# Tuning a minibinder against phosphoribosylpyrophosphate synthetase

The target, phosphoribosylpyrophosphate synthetase from Fulvivirga (possibly one domain of it): MSKHDLHTVVEVLNTLKKEGFKDDFEFSNHSLKRVGQSKPYKVSEVEVVDEFRFEGETNPSDSSILYALKTEDGKKGTLIDSYGPQSNVELQNFIKEAS

The starting design, a 94-residue minibinder: GLERAIDAFLRLVEELGEPEIIADVREIVEEARRARTAAEVNDAIGRRVHQLVVIIAAQAGGRGERELYEARRELHREFLARARRHEEEARRRQ

Structure prediction before any mutation:
Amino acid sequence: MSKHDLHTVVEVLNTLKKEGFKDDFEFSNHSLKRVGQSKPYKVSEVEVVDEFRFEGETNPSDSSILYALKTEDGKKGTLIDSYGPQSNVELQNFIKEAS
Amino acid sequence: GLERAIDAFLRLVEELGEPEIIADVREIVEEARRARTAAEVNDAIGRRVHQLVVIIAAQAGGRGERELYEARRELHREFLARARRHEEEARRRQ
């Protein structure tokens, strides 16, 4: 079954965790980092493995985009961001360059 | 009001989340209390807290997901209303 056949961000996240994508990433202060850590990753250190988009069922402000990532230091995990009017252009550029 | 929305949201986060992510959520909510513009609120609550809510919901196996989204939306609305008041006050001083 393809992960793109799953319907919710929770279902996809849990499937990715079973496949070893266990780290949580965030994009803050102009850089990609693991949640709770300050070490930044350069674009050249990041591989985007997959991308998933989820529409909010009752409200567009609940929409999400999920990236599955691998990093040069051997971490595998996910990055979640908002999708739509609250999206982060700087993150989108980072992802585009790392793809 | 805002304080009621904060209390309701953090109660859900504390029920469903793990300690480190609860601490991260609380820190961002405190940052949002200092926000004076809609843009700052949208970044803190609409983007950064949204990410953590999704992670919490996934860690809880989907339990509480709808309630977390609803509470985050109400929190977001309340913070925006306050930011709007700050912007009005700043304009009147000009």
């Amino acid at each position: 079954m393809s992960k793109h056949d799953l319907h919710t961000v929770v279902e996809v996240l849990n499937t990715l965790k079973k496949e070893g994508f266990k780290d949580d990433f965030e994009f803050s202060n102009h850089s990609l980092k693991r949640v709770g850590q300050s070490k930044p990753y350069k674009v050249s250190e990041v591989e985007v493995v997959d991308e998933f988009r989820f529409e909010g069922e009752t409200n567009p402000s609940d929409s999400s985009i999920l990236y599955a990532l691998k990093t040069e230091d051997g971490k595998k995990g996910t990055l979640i961001d908002s999708y739509g009017p609250q999206s982060n252009v700087e993150l989108q550029n980072f992802i585009k360059e790392a793809s | 009001g805002l304080e009621r929305a904060i209390d309701a949201f953090l109660r859900l986060v504390e029920e469903l989340g793990e300690p480190e992510i609860i601490a991260d959520v609380r820190e961002i909510v405190e940052e949002a209390r200092r926000a004076r513009t809609a843009a700052e609120v949208n970044d803190a609550i609409g983007r950064r807290v949204h990410q953590l809510v999704v992670i919490i919901a996934a860690q809880a196996g989907g339990r509480g997901e709808r309630e977390l989204y609803e509470a985050r939306r109400e929190l977001h609305r309340e913070f925006l209303a306050r930011a709007r008041r700050h912007e009005e006050e700043a304009r009147r001083r000009q």

The site combines a hydrophobic patch, target V9, V10, L13 and I80, with several acidic residues. From binder helix 3, V54 and A58 rest on the patch, while R47, H50 and Q51 make hydrogen bonds. From binder helix 4, Y69, R72 and R73 gather around target D62.

All structures here are predicted, and every verdict on binding is computed from them rather than measured. Each design is built on the best design so far and compared with it.

## The hydrophobic patch and its acidic border

The first design combines D24E, I55M and A58L, and is expected to weaken binding greatly. In the starting design, binder D24 grazes target V35, I55 lies against the target's own D24, and A58 fits against target V10 and L13. The variant cannot be placed reliably, so its contacts are unknown. Leucine may be too bulky at position 58, but any of the three could be responsible. None is kept.

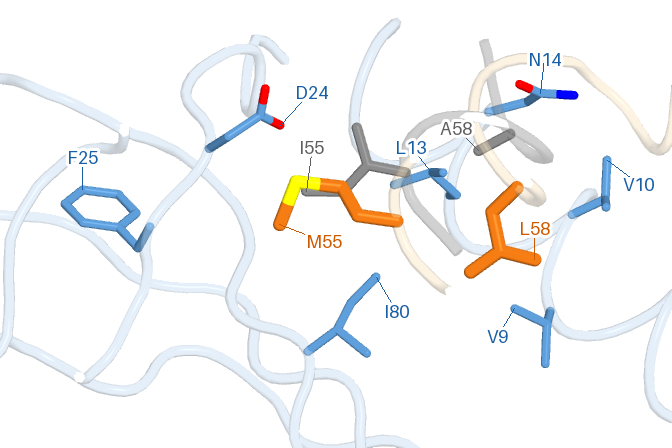
A58L and I55M, with old side chains in gray, new ones in orange, and target residues including V10, L13 and D24 in blue. Each close-up shows one of several predicted models, with close polar atoms joined by dashes; the discussion ignores those that don't recur across predictions.

Next come G46V, I55F and Y69F: probably looser, by prediction, than the starting design, which stays. Binder G46 sits close to target S82 and Q86, I55 meets target D24, and Y69 meets target D62. Again the model finds no dependable placement. Added bulk at 46 or 55 could crowd the interface, though the lost tyrosine hydroxyl may also matter.

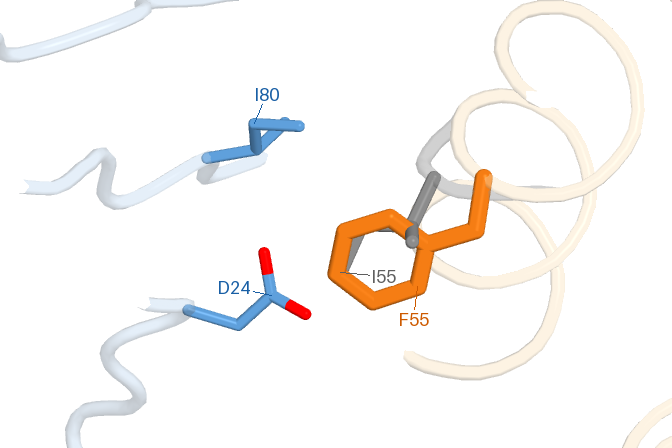
I55F beside target D24 and I80.

The D24R and N42T variant shows greatly improved predicted binding. Binder D24 only brushed target V35, whereas R24 lies against V35 and forms a salt bridge with target E26. T42 gives up a faint contact with target Q86, and binder Q51 moves its hydrogen bond from the backbone of target F25 to that of I80. A long, positive side chain in place of an acid near E26 is the likeliest explanation, although it is not tested alone. Both substitutions carry forward.

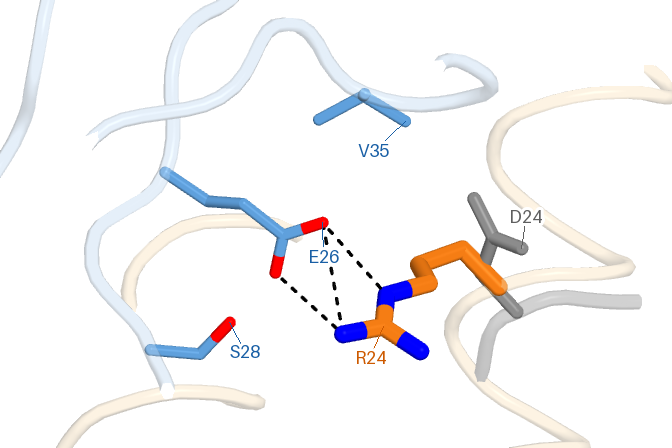
D24R with target E26, S28 and V35.

Making I21L, V54A and Q59L together seems to hurt badly in the model. Beforehand, binder I21 touches target V35, V54 nestles against target V9 and I80, and Q59 has no lasting partner. No trustworthy complex emerges afterwards. Trimming valine to alanine plausibly leaves a gap over the hydrophobic patch, but the new contacts cannot be checked. All three are dropped.

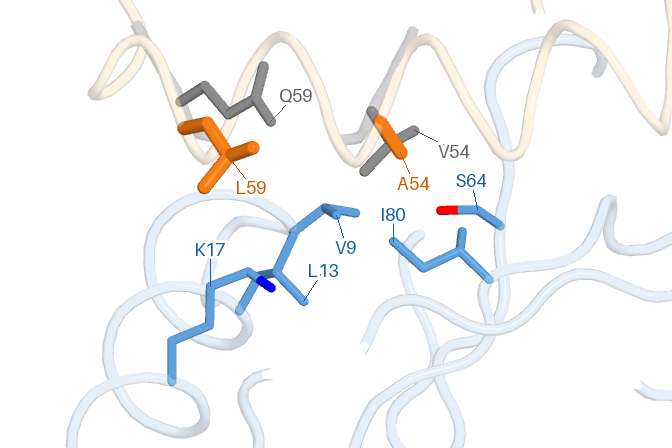
V54A and Q59L with target V9, L13, K17 and I80.

## Around target D62 and I80

H50R with R73Y is expected to weaken binding, so neither is retained. Binder R50 finds hydrogen bonds to target S82 and the D62 backbone, but loses the histidine's bond to target S64. Y73 loses the arginine's hold on target N59 and D62, and the salt bridge from binder R72 to D62 also disappears. The new bonds apparently cannot make up for leaving that acid without its charged partners.

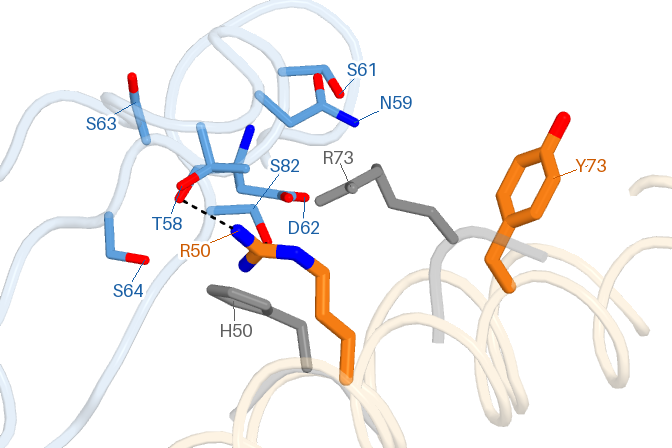
H50R and R73Y with target N59, D62, S64 and S82.

For E20P with Y69K, the prediction is probably looser binding than the best design so far, and the pair is set aside. Binder position 20 remains at the fringe of target V35, and K69 touches target D62 as the tyrosine did, without forming a salt bridge. These contacts do not explain the loss. They do show that an opposite charge nearby need not produce an ion pair.

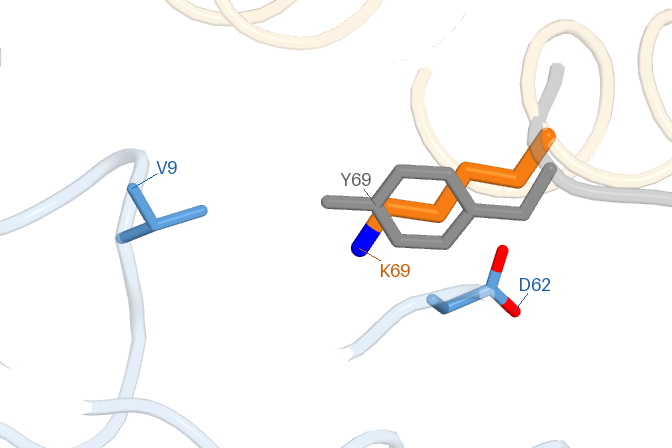
Y69K near target V9 and D62.

The V54T and R72K variant shows reduced binding in the model and is discarded. Binder T54 still meets target V9 and I80, but brings a hydroxyl to a greasy surface. K72 only skims target S61, where arginine hydrogen-bonded to S61 and paired with D62. Lysine keeps the charge but lacks the broad guanidinium group that can serve several partners at once. Either substitution could account for the decline.

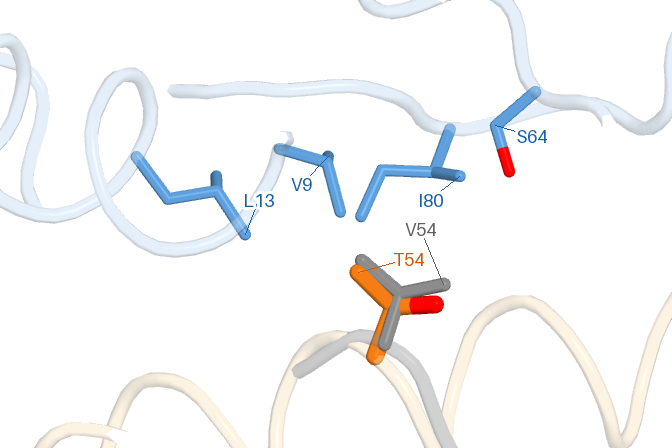
V54T among target V9, L13, S64 and I80.

The R47N and Q51Y change seems to hurt predicted binding severely and is left behind. The shorter binder N47 no longer reaches target N88. Y51 trades a hydrogen bond to the target I80 backbone for bonds to D81 and the S82 backbone. Meanwhile binder G46 loses its backbone bond to S82, and H50 and Y69 slip off target D62, suggesting that the large ring gains contacts at its neighbours' expense.

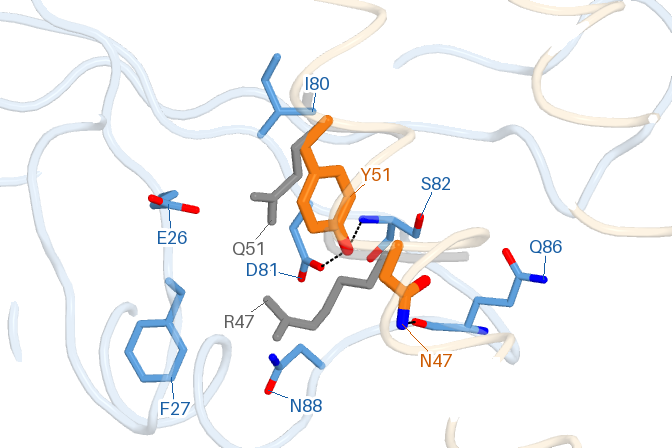
Q51Y and R47N with target I80, D81, S82 and N88.

Q51A with A58S is expected to improve binding greatly. Binder A51 surrenders the glutamine's hydrogen bond yet stays against target I80. S58 preserves the contact with target L13 and hydrogen-bonds to target N14 and K17, where alanine offered only a backbone bond to N14. A small residue at 51 may let the helix settle, while serine suits the polar rim of the patch. Their shares cannot be separated, and both join the best design so far.

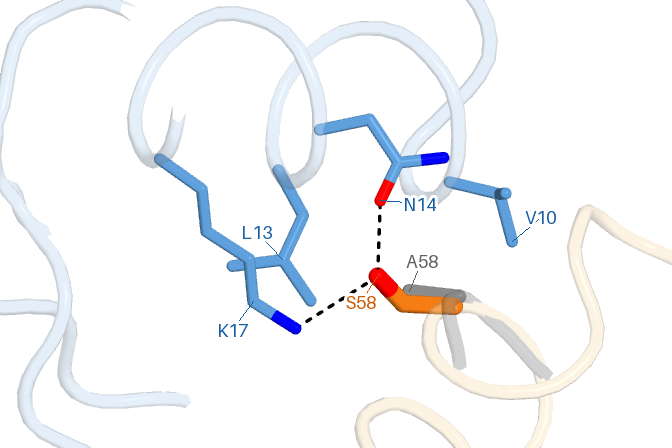
A58S with target V10, L13, N14 and K17.

## The target's V35 loop and the edges of the site

Consider E20K with Q59D: probably indistinguishable, in the model, from the best design so far. Binder K20 touches target V35 more lightly than glutamate did, while D59 turns a marginal contact with target K17 into a salt bridge. The effects may cancel, or a bridge at the edge may be worth little because water competes for both charges. Neither is adopted here.

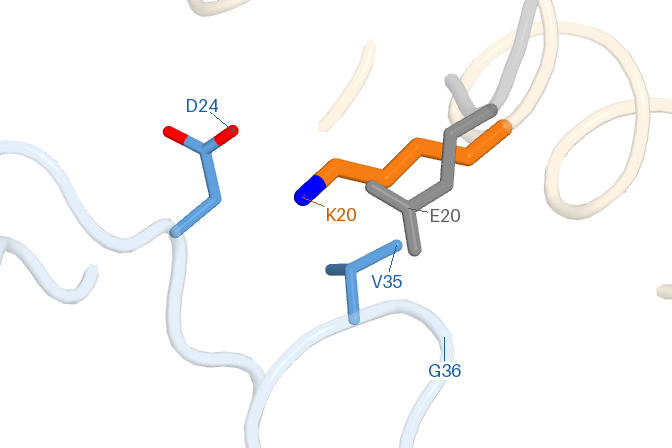
E20K near target D24, V35 and G36.

The E20R and R24A variant shows essentially unchanged predicted binding and is not taken forward. Binder A24 loses the salt bridge to target E26 and a hydrogen bond to target S28. R20, however, pairs with target D24 and bonds to the V35 backbone. One reading is that an arginine facing this acidic border is useful from either position.

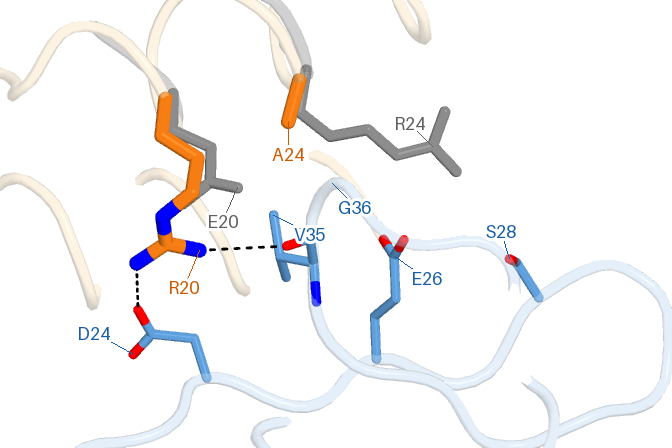
R24A and E20R with target D24, E26, S28 and V35.

Introducing E20L and R72E seems to hurt modelled binding, and both are dropped. Binder L20 lies against target V35 and G36, which looks harmless. E72 abandons target S61 and D62, and binder H50 loses its hydrogen bonds to target S63 and S64. Repulsion between the new glutamate and D62 may unsettle this whole polar cluster.

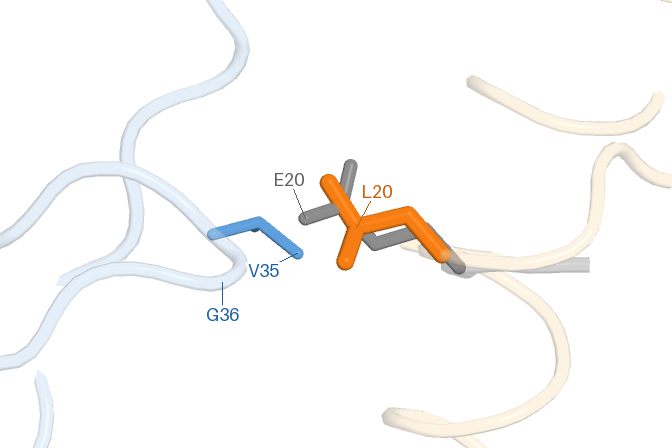
E20L beside target V35 and G36.

Together, E20K, T42Y and L52M are expected to improve binding. Binder K20 now covers target G36 as well as V35. Y42 lies along target Q86 and hydrogen-bonds to its backbone, and M52 settles against target V35, both replacing glancing contacts. Since E20K also appeared in a design with no net gain, the longer reach at 42 and 52 is the more tempting explanation, though unproven. All three carry forward.

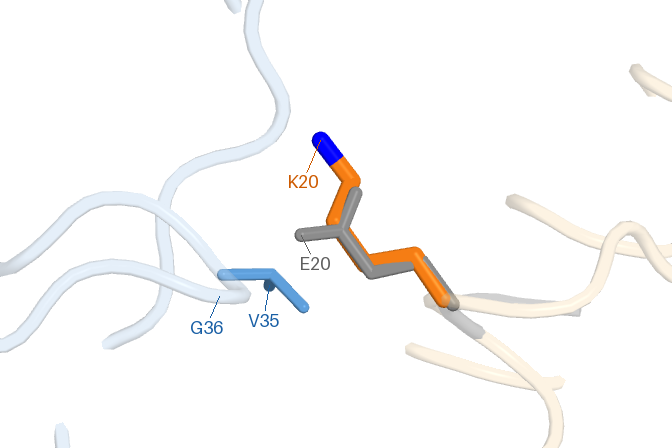
E20K beside target V35 and G36.

## Binder helices 3 and 4 against target N59 to S64

Now take S58Q with R72T: probably far looser than the best design so far, according to the prediction. Binder Q58 leaves target L13, N14 and K17 and ends up just within reach of target N59, while T72 has no stable partner. The binder shifts as a whole, and its K20 and Y42 lose their packing too. Lengthening a snug residue and removing an anchoring arginine could each dislodge it. Neither is kept.

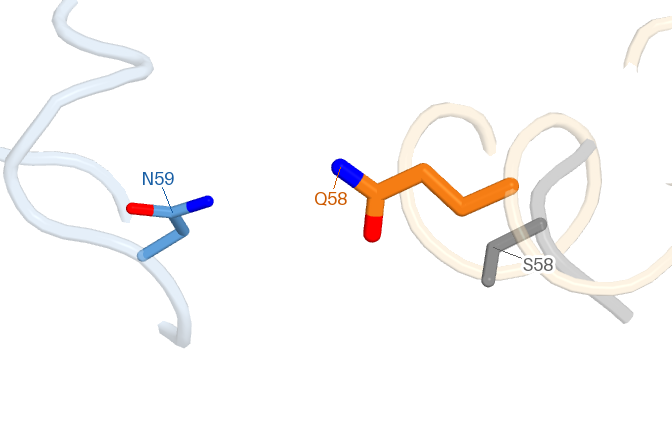
S58Q near target N59, with the old binder laid onto the new pose.

The H50P and R66E variant shows reduced computed binding and is set aside. Binder position 66 makes no lasting target contact in either form, which points toward position 50. There histidine touched target D62 and S82 and hydrogen-bonded to S64 and the S63 backbone, whereas proline merely brushes S82. Proline also lacks the backbone NH that a helix relies on, so it may distort helix 3.

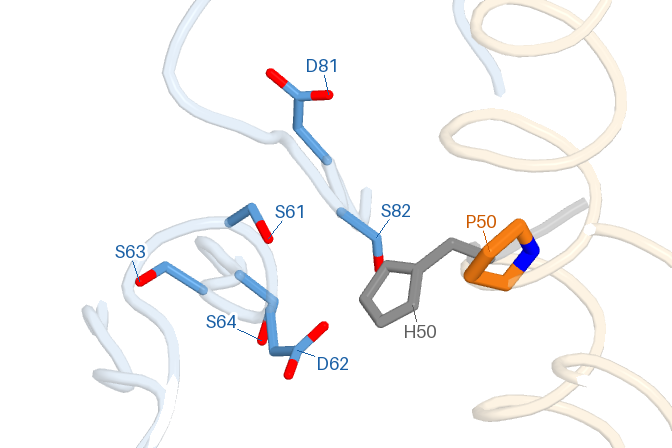
H50P with target D62, S63, S64 and S82.

The A23R and Y69R change seems to do nothing to predicted binding, so the best design so far stands. Binder position 23 stays out of contact. R69 adds a salt bridge to target D62 and a hydrogen bond to its backbone, but binder R72 loses its own bridge to D62 and its bond to the target S61 backbone. The arginines appear to compete for one acid.

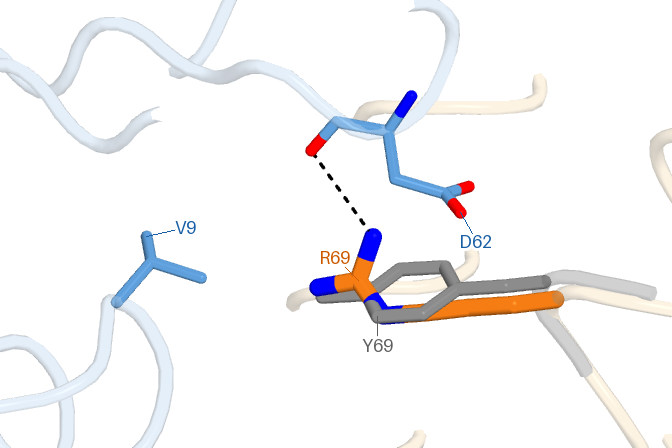
Y69R near target V9 and D62.

Combining A51D, A57L and Y69S is expected to weaken binding greatly. Binder D51 hydrogen-bonds to target S82 but puts a charge against hydrophobic I80. L57 meets target L6, where alanine had grazed V10, and S69 lets go of target D62. The binder moves, losing the salt bridge between its R47 and target D81. Stripping water from the aspartate may be costly, though the other substitutions could also drive the shift. None is retained.

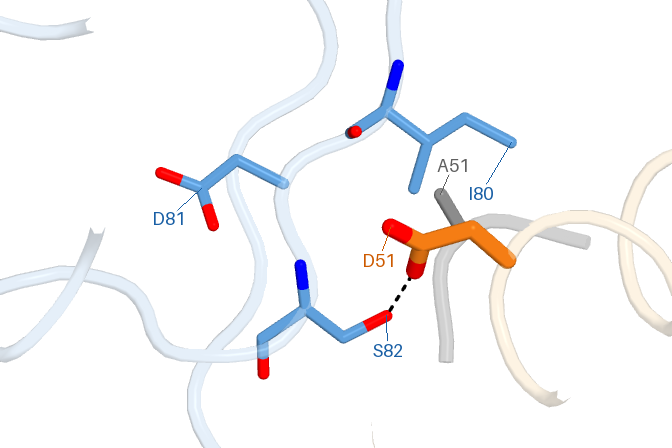
A51D with target I80, D81 and S82.

With M52Y and R73H, the modelled complex is probably looser than the best design so far, and the pair is dropped. Binder Y52 keeps target V35 and adds a hydrogen bond to target E26, yet binder K20 and I21 come off V35 and R24 packs less closely with E26. H73 still touches target N59 and D62, but a hydrogen bond replaces the salt bridge. Crowding by tyrosine and the lost charge are both plausible causes.

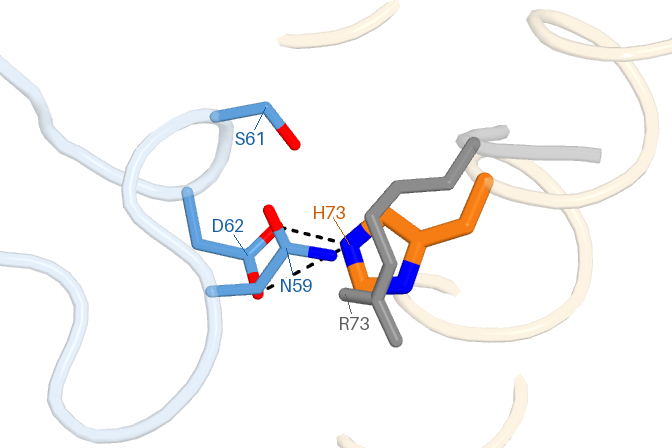
R73H with target N59, S61 and D62.

## The whole interface

The best design overall carries E20K, D24R, N42Y (by way of threonine), Q51A, L52M and A58S. It is predicted to bind far better than the starting design, and its interface is modelled with confidence.

Its sequence: GLERAIDAFLRLVEELGEPKIIARVREIVEEARRARTAAEVYDAIGRRVHAMVVIIASQAGGRGERELYEARRELHREFLARARRHEEEARRRQ

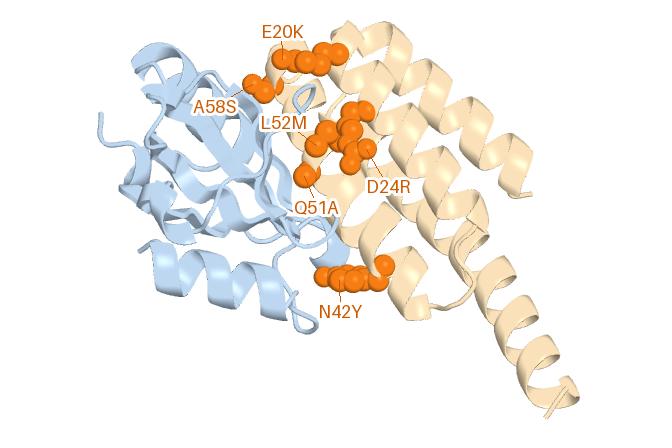
The final complex, with the target in pale blue, the binder in pale orange and the side chains that differ from the start as orange spheres.

Because substitutions always come in groups here, preferences at single positions remain inferences. Around target D62, the predictions favor keeping binder H50, R72 and R73, with Y69 alongside: histidine for hydrogen bonds to target S63 and S64, and arginines for salt bridges. Over the hydrophobic patch they favor compact side chains, with binder A51 and V54 on target I80 and S58 bonding to the polar rim at target N14 and K17.

At the edges, the predictions favor reach and complementary charge. Binder R24 pairs with target E26, though an arginine at 20 may stand in by pairing with target D24. Binder R47 pairs with target D81, M52 meets target V35, and Y42 meets target Q86.

The predictions disfavor designs that shorten or reverse the charge of the arginines facing target D62, replace binder H50, or make V54 smaller or more polar. They also disfavor those with a ring or an acid at binder position 51, or a large side chain at 58.